Designing a nanobody against a bacterial DUF115 domain-containing protein

The target is a bacterial DUF115 domain-containing protein: MGHNVVALITKQKPIKEKLEFIEMPNFVEKGFYIIPLNACHSIYLEKKWGIYLEEDEEYFGGLGNIIYLKTIEKIAIEIGITDYALIGTDYFGGIGSQAAKVYKNSKQITIKNAKNYDENCLVGVDINSTLRAIGVIKERNKDEFDTINLSHYRCFEKYYEKYEKYCEE

The starting nanobody, numbered sequentially rather than by an antibody scheme: EVQLVESGGGQVETGGSLRLSCQASGSTSTIFRMAWFRQRPGKEREFVATIGVVIGFTTYGSSVKGRFTISRDNAKSTVYLQMNSLKPEDTAVYYCYAMTYDSESWGQGTQVTVSS

All structures and binding changes here are computational predictions, not experimental observations.

What's the verdict on p.Tyr101His in the binder's CDR3? Unfavourable, with weaker predicted binding, so the starting design remains the running best. Tyr101 lies against the target's Cys155 and helix residues Glu157, Lys158 and Glu161, hydrogen bonding to the last. The variant cannot be placed reliably, but histidine is probably too short to span that stretch.

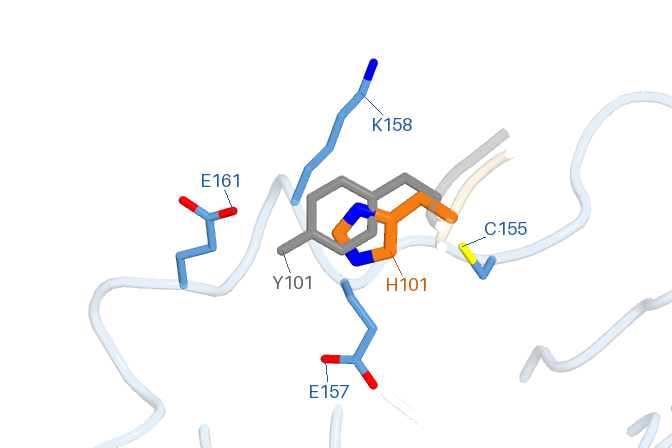
The p.Tyr101His mutation beside target Cys155, Glu157, Lys158 and Glu161, with the old side chain gray, the new one orange and target residues blue. Each close-up shows one of several predicted models, with close polar atoms joined by dashes; the description keeps to bonds found in a majority of the models.

True or false: compared with the running best, p.Tyr97Glu changes binding very little. False; predicted binding deteriorates sharply. Tyr97, in CDR3, rests on the target's Phe92 and Gly93. No dependable structure emerges for glutamate, which plausibly suffers from putting a charge where an aromatic ring covered a nonpolar surface.

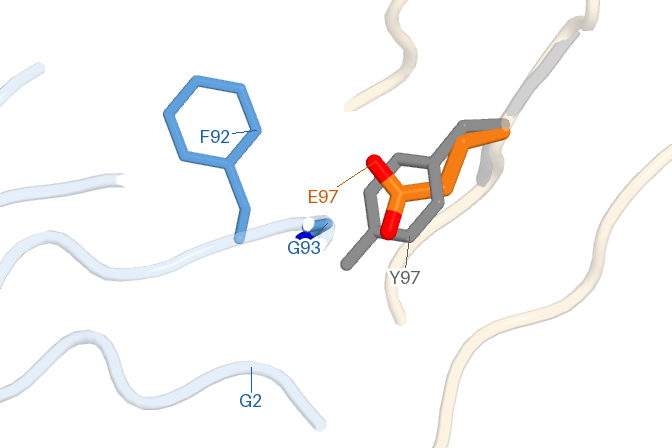
The p.Tyr97Glu variant laid onto the earlier pose, near target Gly2, Phe92 and Gly93.

Is p.Thr50Gly a better binder, a worse binder, or equivalent? A much worse one, by prediction. Thr50, in CDR2, touches the target's Leu63 and Phe92. The variant's position is uncertain, though removing the side chain may leave a gap beside these hydrophobic residues and loosen the binder's backbone.

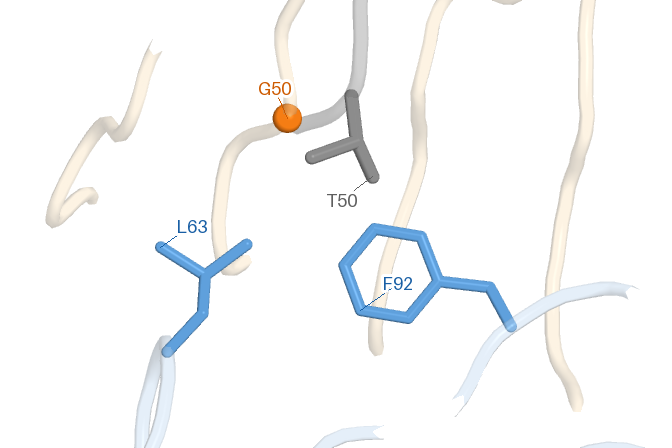
The p.Thr50Gly mutation beside target Leu63 and Phe92.

Is the design with p.Thr50Phe, p.Phe57Thr and p.Tyr97Phe an improvement over the running best? No, it's a large predicted step backward, with no trustworthy binding arrangement. A ring at binder position 50 might crowd the target's Leu63 and Phe92. Threonine at 57, also in CDR2, gives up a ring that lay on the target's Leu63 and Ile66, and position 97 loses its hydroxyl. Any of these could be responsible.

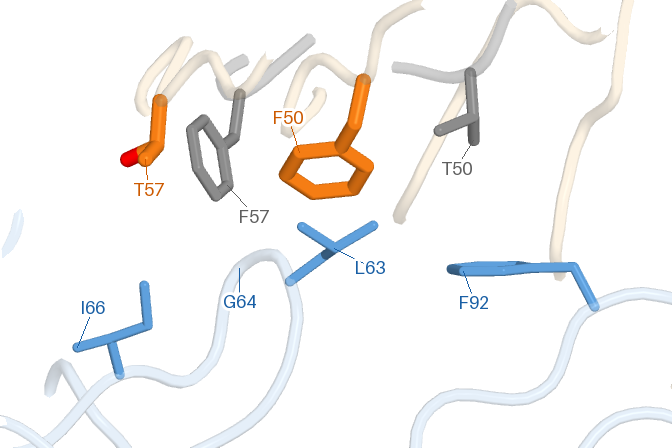
The p.Thr50Phe and p.Phe57Thr mutations near target Leu63, Gly64, Ile66 and Phe92.

Suppose p.Arg33Ser, p.Thr100Ser and p.Tyr101Ala were present. Would the binder become poorer? Yes, far poorer in the prediction, and its placement is unclear. Arg33, in CDR1, forms a salt bridge with the target's Asp90 and leans on Leu63 and Phe92. Shortening both it and Tyr101 likely strips away important contacts, whereas the binder's Thr100 only grazes target Cys155.

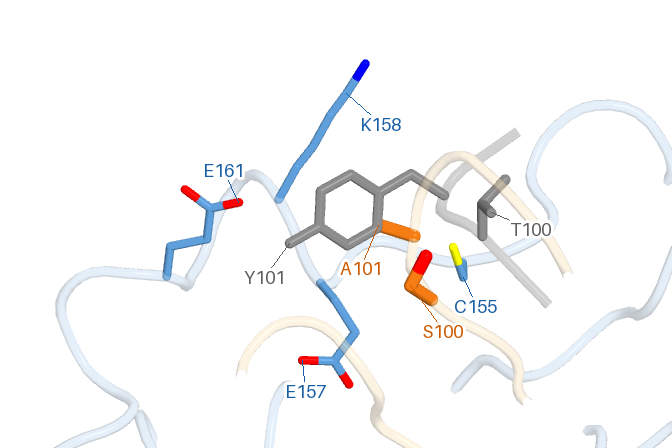
The p.Tyr101Ala and p.Thr100Ser mutations near target Cys155, Glu157, Lys158 and Glu161.

A quick sanity check on p.Gly52Arg, p.Val54Ala and p.Phe57Tyr, all in CDR2: gain, loss, or wash? A predicted gain, and this design becomes the running best. Gly52 made no lasting contact, but arginine forms a salt bridge with the target's Glu157, lies against Gly64 and hydrogen bonds to its backbone. Tyr57 keeps target Leu63 and trades Ile66 for Gly64, while Ala54 nearly lets go of target Glu164. The binder's Glu104 also gains a hydrogen bond to the backbone of target Gly93. A positive charge beside an acidic helix is an appealing explanation, although the arginine is never tested alone.

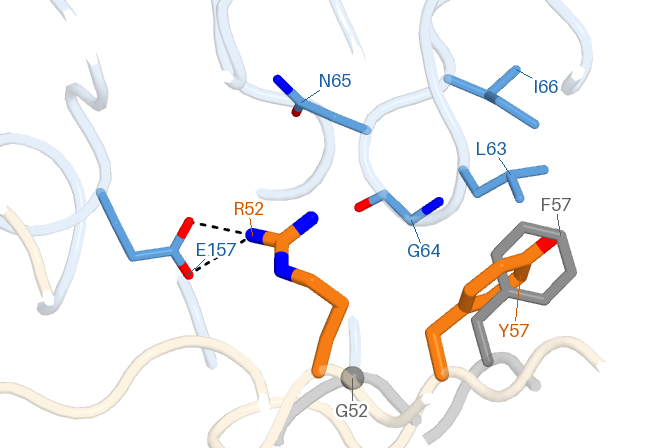
The p.Phe57Tyr and p.Gly52Arg mutations near target Leu63, Gly64, Asn65, Ile66 and Glu157.

How does the verdict fall on p.Ala35Val, p.Tyr57Asp and p.Tyr101Gln? Strongly unfavourable, with much weaker predicted binding and no reliable structure. The binder loses the rings that cover the target's Leu63 and Gly64 loop and its Glu161 helix, and smaller polar groups probably replace them poorly. Ala35, in CDR1, only brushes target Phe92, so the effect of enlarging it is hard to judge.

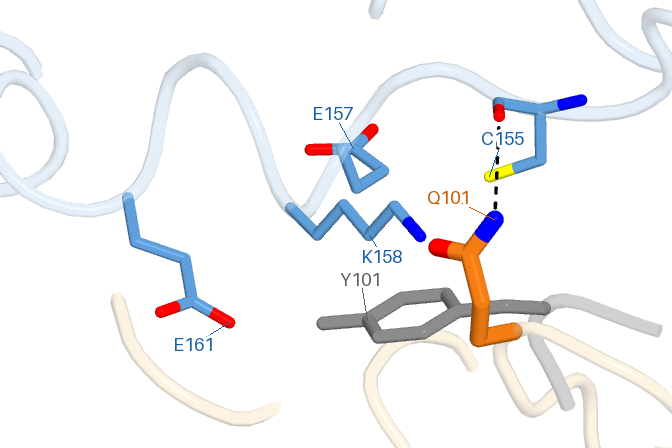
The p.Tyr101Gln mutation beside target Cys155, Glu157, Lys158 and Glu161.

True or false: p.Met34Tyr, p.Ala54Val and p.Ser103Lys together change binding very little. False; predicted binding improves, making this the running best. Restoring Val54 restores packing against the target's Glu164. Binder position 34, in CDR1, has no persistent target contact before or after, and position 103, in CDR3, loses a faint touch on target Met1. Elsewhere, Arg52 moves its backbone hydrogen bond from target Gly64 to Leu63, Ile55 gains target Gly64, and Met99 loses target Asn4. Valine offers the most visible explanation, but the other mutations could help indirectly.

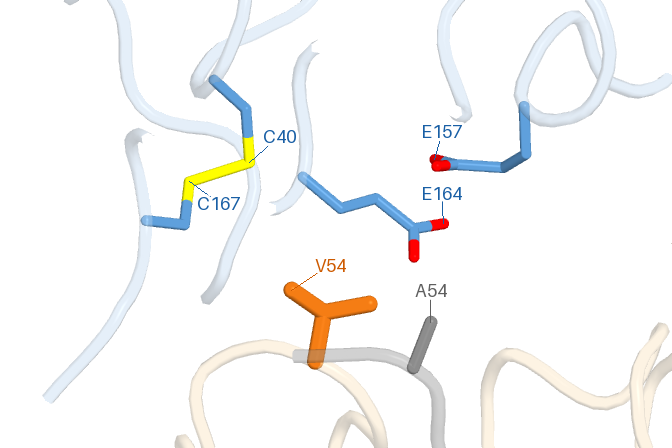
The p.Ala54Val mutation near target Cys40, Glu157, Glu164 and Cys167.

Evaluate p.Arg33Gly, p.Ile55Pro and p.Tyr97Phe together: better, worse, or equivalent? Far worse, as modelled. In the running best, Arg33 pairs with the target's Asp90, hydrogen bonds to Asn4 and packs against Phe92; glycine does none of this. Phe97 keeps target Phe92 but loses Gly93, including a backbone hydrogen bond that tyrosine's hydroxyl can supply. Pro55, in CDR2, keeps target Cys167 but not Gly64. Contacts gained around the target's Leu63 loop apparently fail to compensate.

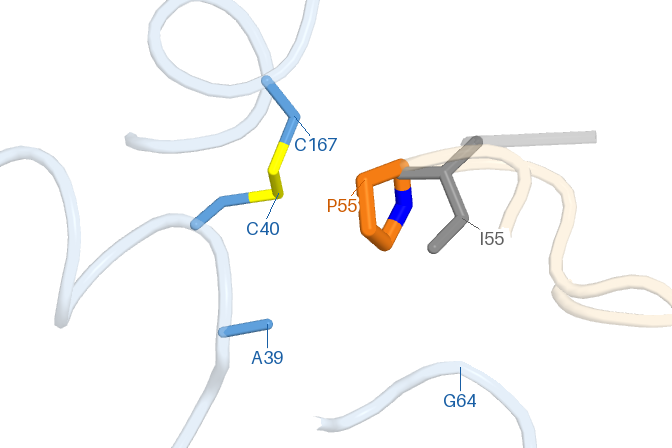
The p.Ile55Pro mutation near target Ala39, Cys40, Gly64 and Cys167.

Does combining p.Ile55Phe, p.Tyr57Phe and p.Tyr97Pro improve on the running best? No, it's a predicted step backward. Phe57 keeps the same target partners, Leu63 and Gly64, while Phe55 holds Cys167 but loses Gly64. Pro97 still meets target Phe92 but gives up Gly93 and its hydrogen bond. The binder's Phe47 and Thr50 also come away from Phe92, suggesting a looser grip on that strand.

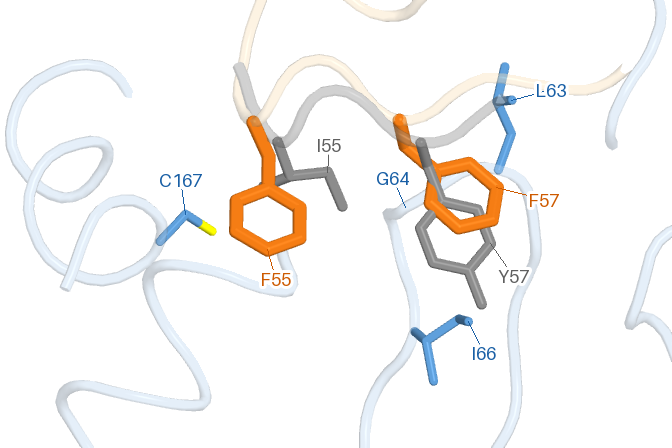
The p.Ile55Phe and p.Tyr57Phe mutations near target Leu63, Gly64, Ile66 and Cys167.

Suppose p.Arg33Lys alone were present. Would this be a poorer binder? Yes, a much poorer one by prediction. Lysine preserves the salt bridge to the target's Asp90 and the packing on Phe92, but the hydrogen bond to Asn4 disappears, as does the one from binder Tyr97 to target Gly93. Charge alone seems insufficient: arginine's broad, flat tip can engage several partners at once.

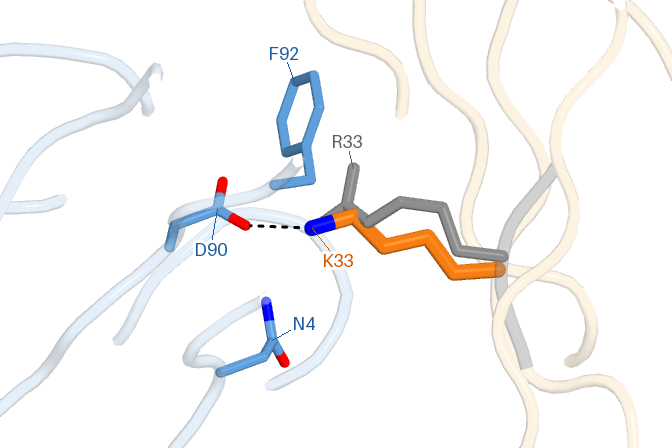
The p.Arg33Lys mutation beside target Asn4, Asp90 and Phe92.

Is p.Tyr97His a gain, a loss, or a wash? A large predicted loss. Histidine still touches the target's Phe92 but no longer packs against Gly93 or bonds to its backbone. The binder's Arg33 also swaps its hydrogen bond to target Asn4 for one to the Leu63 backbone. Like the lysine result, this suggests that binder positions 33 and 97 support each other.

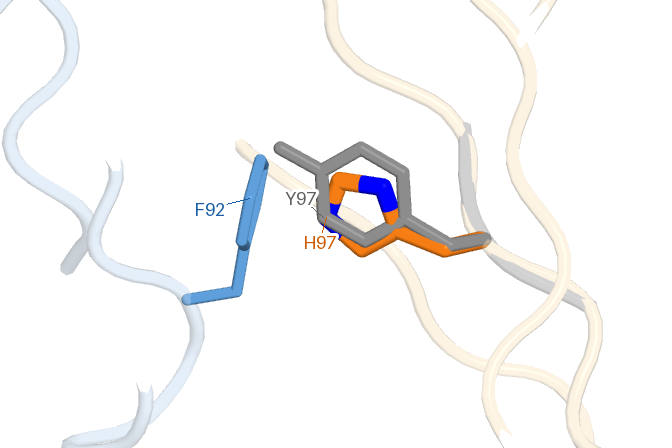
The p.Tyr97His mutation beside target Phe92, with the old binder laid onto the new pose.

What's the verdict on p.Thr50Asn, p.Tyr101Leu and p.Asp102Glu? Unfavourable, with far weaker predicted binding. Asn50 still contacts the target's Phe92, and binder position 102, in CDR3, skims target Met1 either way. Leu101 retains target Cys155, Glu157 and Lys158 but loses Glu161 and its hydrogen bond. That is the clearest change, though a more polar residue against Phe92 may also cost something.

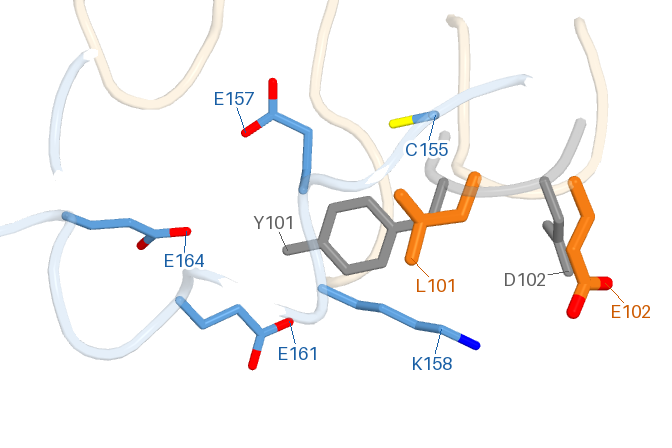
The p.Tyr101Leu and p.Asp102Glu mutations near target Cys155, Glu157, Lys158, Glu161 and Glu164.

True or false: p.Arg33Glu, p.Ile55Ser and p.Tyr97Leu leave binding about the same. False; predicted binding falls steeply, and the complex cannot be modelled with confidence. Glu33 would be expected to repel the target's Asp90, and Leu97 has no hydroxyl for target Gly93. Serine shrinks the side chain facing target Gly64 and Cys167, but its share cannot be read from this design.

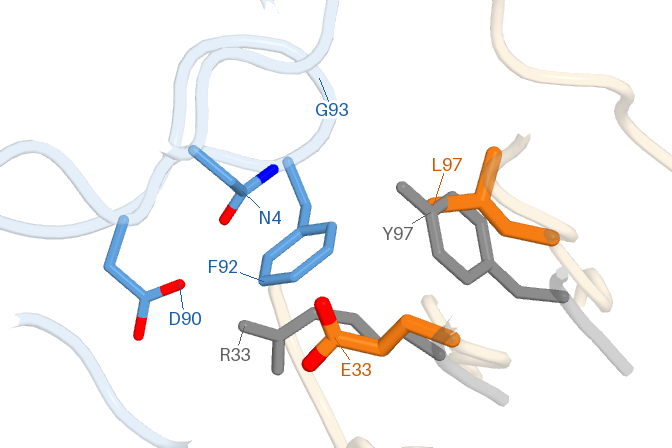
The p.Arg33Glu and p.Tyr97Leu mutations near target Asn4, Asp90, Phe92 and Gly93.

Evaluate p.Ile55Ser by itself: better binder, worse binder, or equivalent? A better binder by prediction, and the new running best. Isoleucine packed against the target's Gly64 and Cys167, whereas serine hardly reaches either, so the contacts do not explain the gain. Perhaps a small polar residue sits more comfortably in this loop. The previous design's loss therefore probably came from positions 33 and 97.

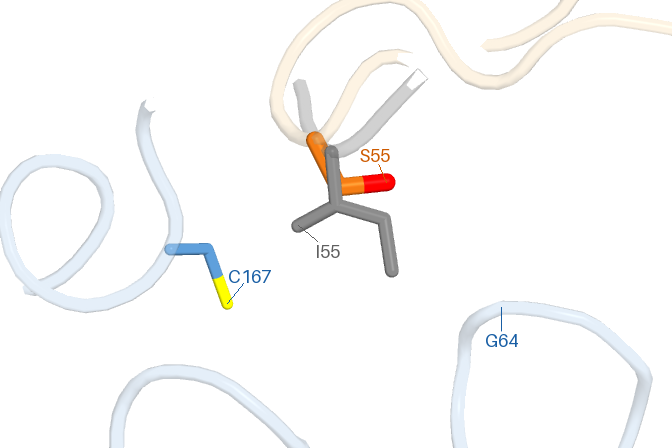
The p.Ile55Ser mutation beside target Gly64 and Cys167.

Is the p.Phe32Trp variant an improvement over the running best? No, it's a long step backward in predicted binding. Phe32, in CDR1, fits against the target's Asn4, Cys155 and Glu157. Tryptophan loses Asn4 and the whole binder shifts, with framework Phe37 leaving target Gly93 and Phe47 exchanging target Phe92 and Ile95 for Leu63. The larger ring seems too bulky for the original fit.

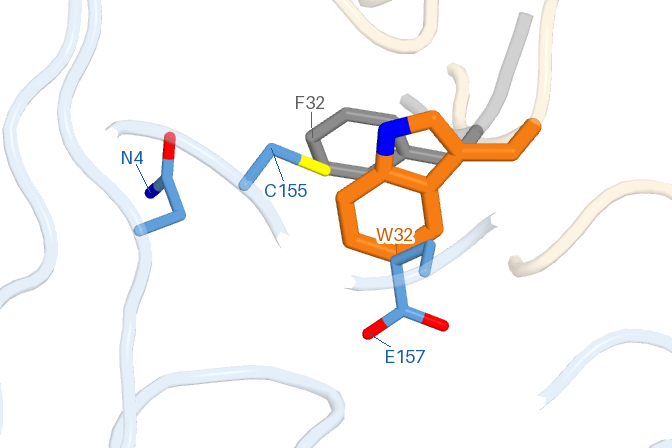
The p.Phe32Trp mutation beside target Asn4, Cys155 and Glu157.

Suppose p.Tyr101His were introduced again, now into the current running best. Would the binder become poorer? Yes, far poorer in predicted binding. Histidine keeps only the target's Glu157, losing Cys155, Lys158 and Glu161 along with the hydrogen bond. This supports the idea that the site needs tyrosine's reach.

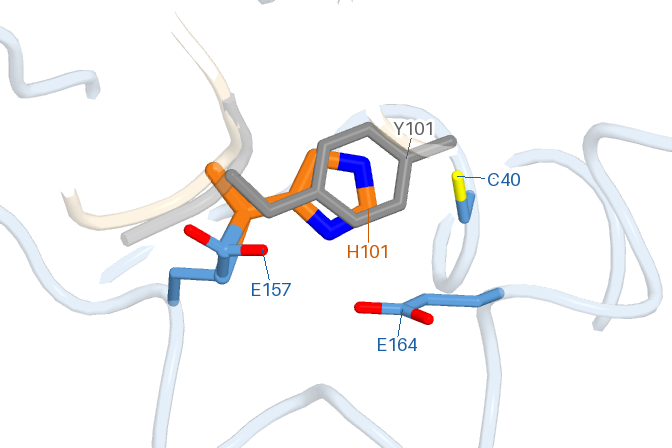
The p.Tyr101His mutation near target Cys40, Glu157 and Glu164, with the old binder laid onto the new pose.

The best design overall carries p.Met34Tyr, p.Gly52Arg, p.Ile55Ser, p.Phe57Tyr and p.Ser103Lys, with Val54 restored. It has a confidently modelled interface and is predicted to bind far better than the starting design.

Its sequence is: EVQLVESGGGQVETGGSLRLSCQASGSTSTIFRYAWFRQRPGKEREFVATIRVVSGYTTYGSSVKGRFTISRDNAKSTVYLQMNSLKPEDTAVYYCYAMTYDKESWGQGTQVTVSS

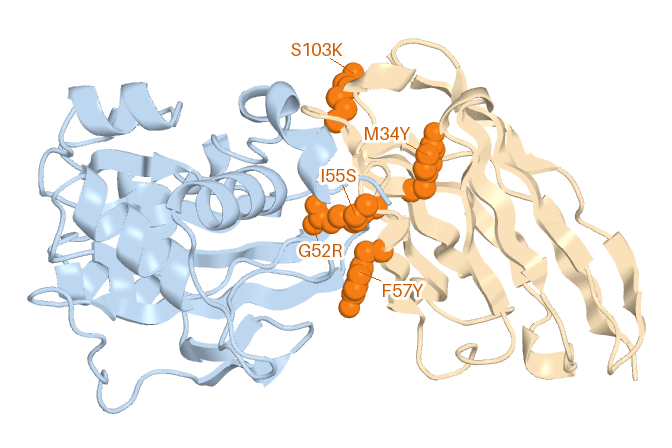
The final complex, with the target pale blue, the binder pale orange and side chains that differ from the start as orange spheres.

What does this target want from a binder? The predictions favor close packing around its Phe92, Gly93 and Ile95, supplied by the binder's framework Phe37, Phe47 and Trp106 together with Thr50 and Tyr97. They also favor side chains that both pack and hydrogen bond: arginine at 33 for target Asp90 and Asn4, tyrosine at 97 for the Gly93 backbone, and tyrosine at 101 for the helix bearing Glu161. Phenylalanine at 32 and a small serine at 55 are preferred as well. With less certainty, since they were changed in groups, the predictions support arginine at 52 for target Asp90 and Glu157, valine at 54 against Glu164, and an aromatic ring at 57 over Leu63 and Gly64.

The predictions discourage removing the side chain at binder position 50, enlarging the ring at 32, or placing an acid at 97. Even seemingly conservative swaps, lysine for Arg33 or histidine for Tyr97 or Tyr101, are expected to weaken binding.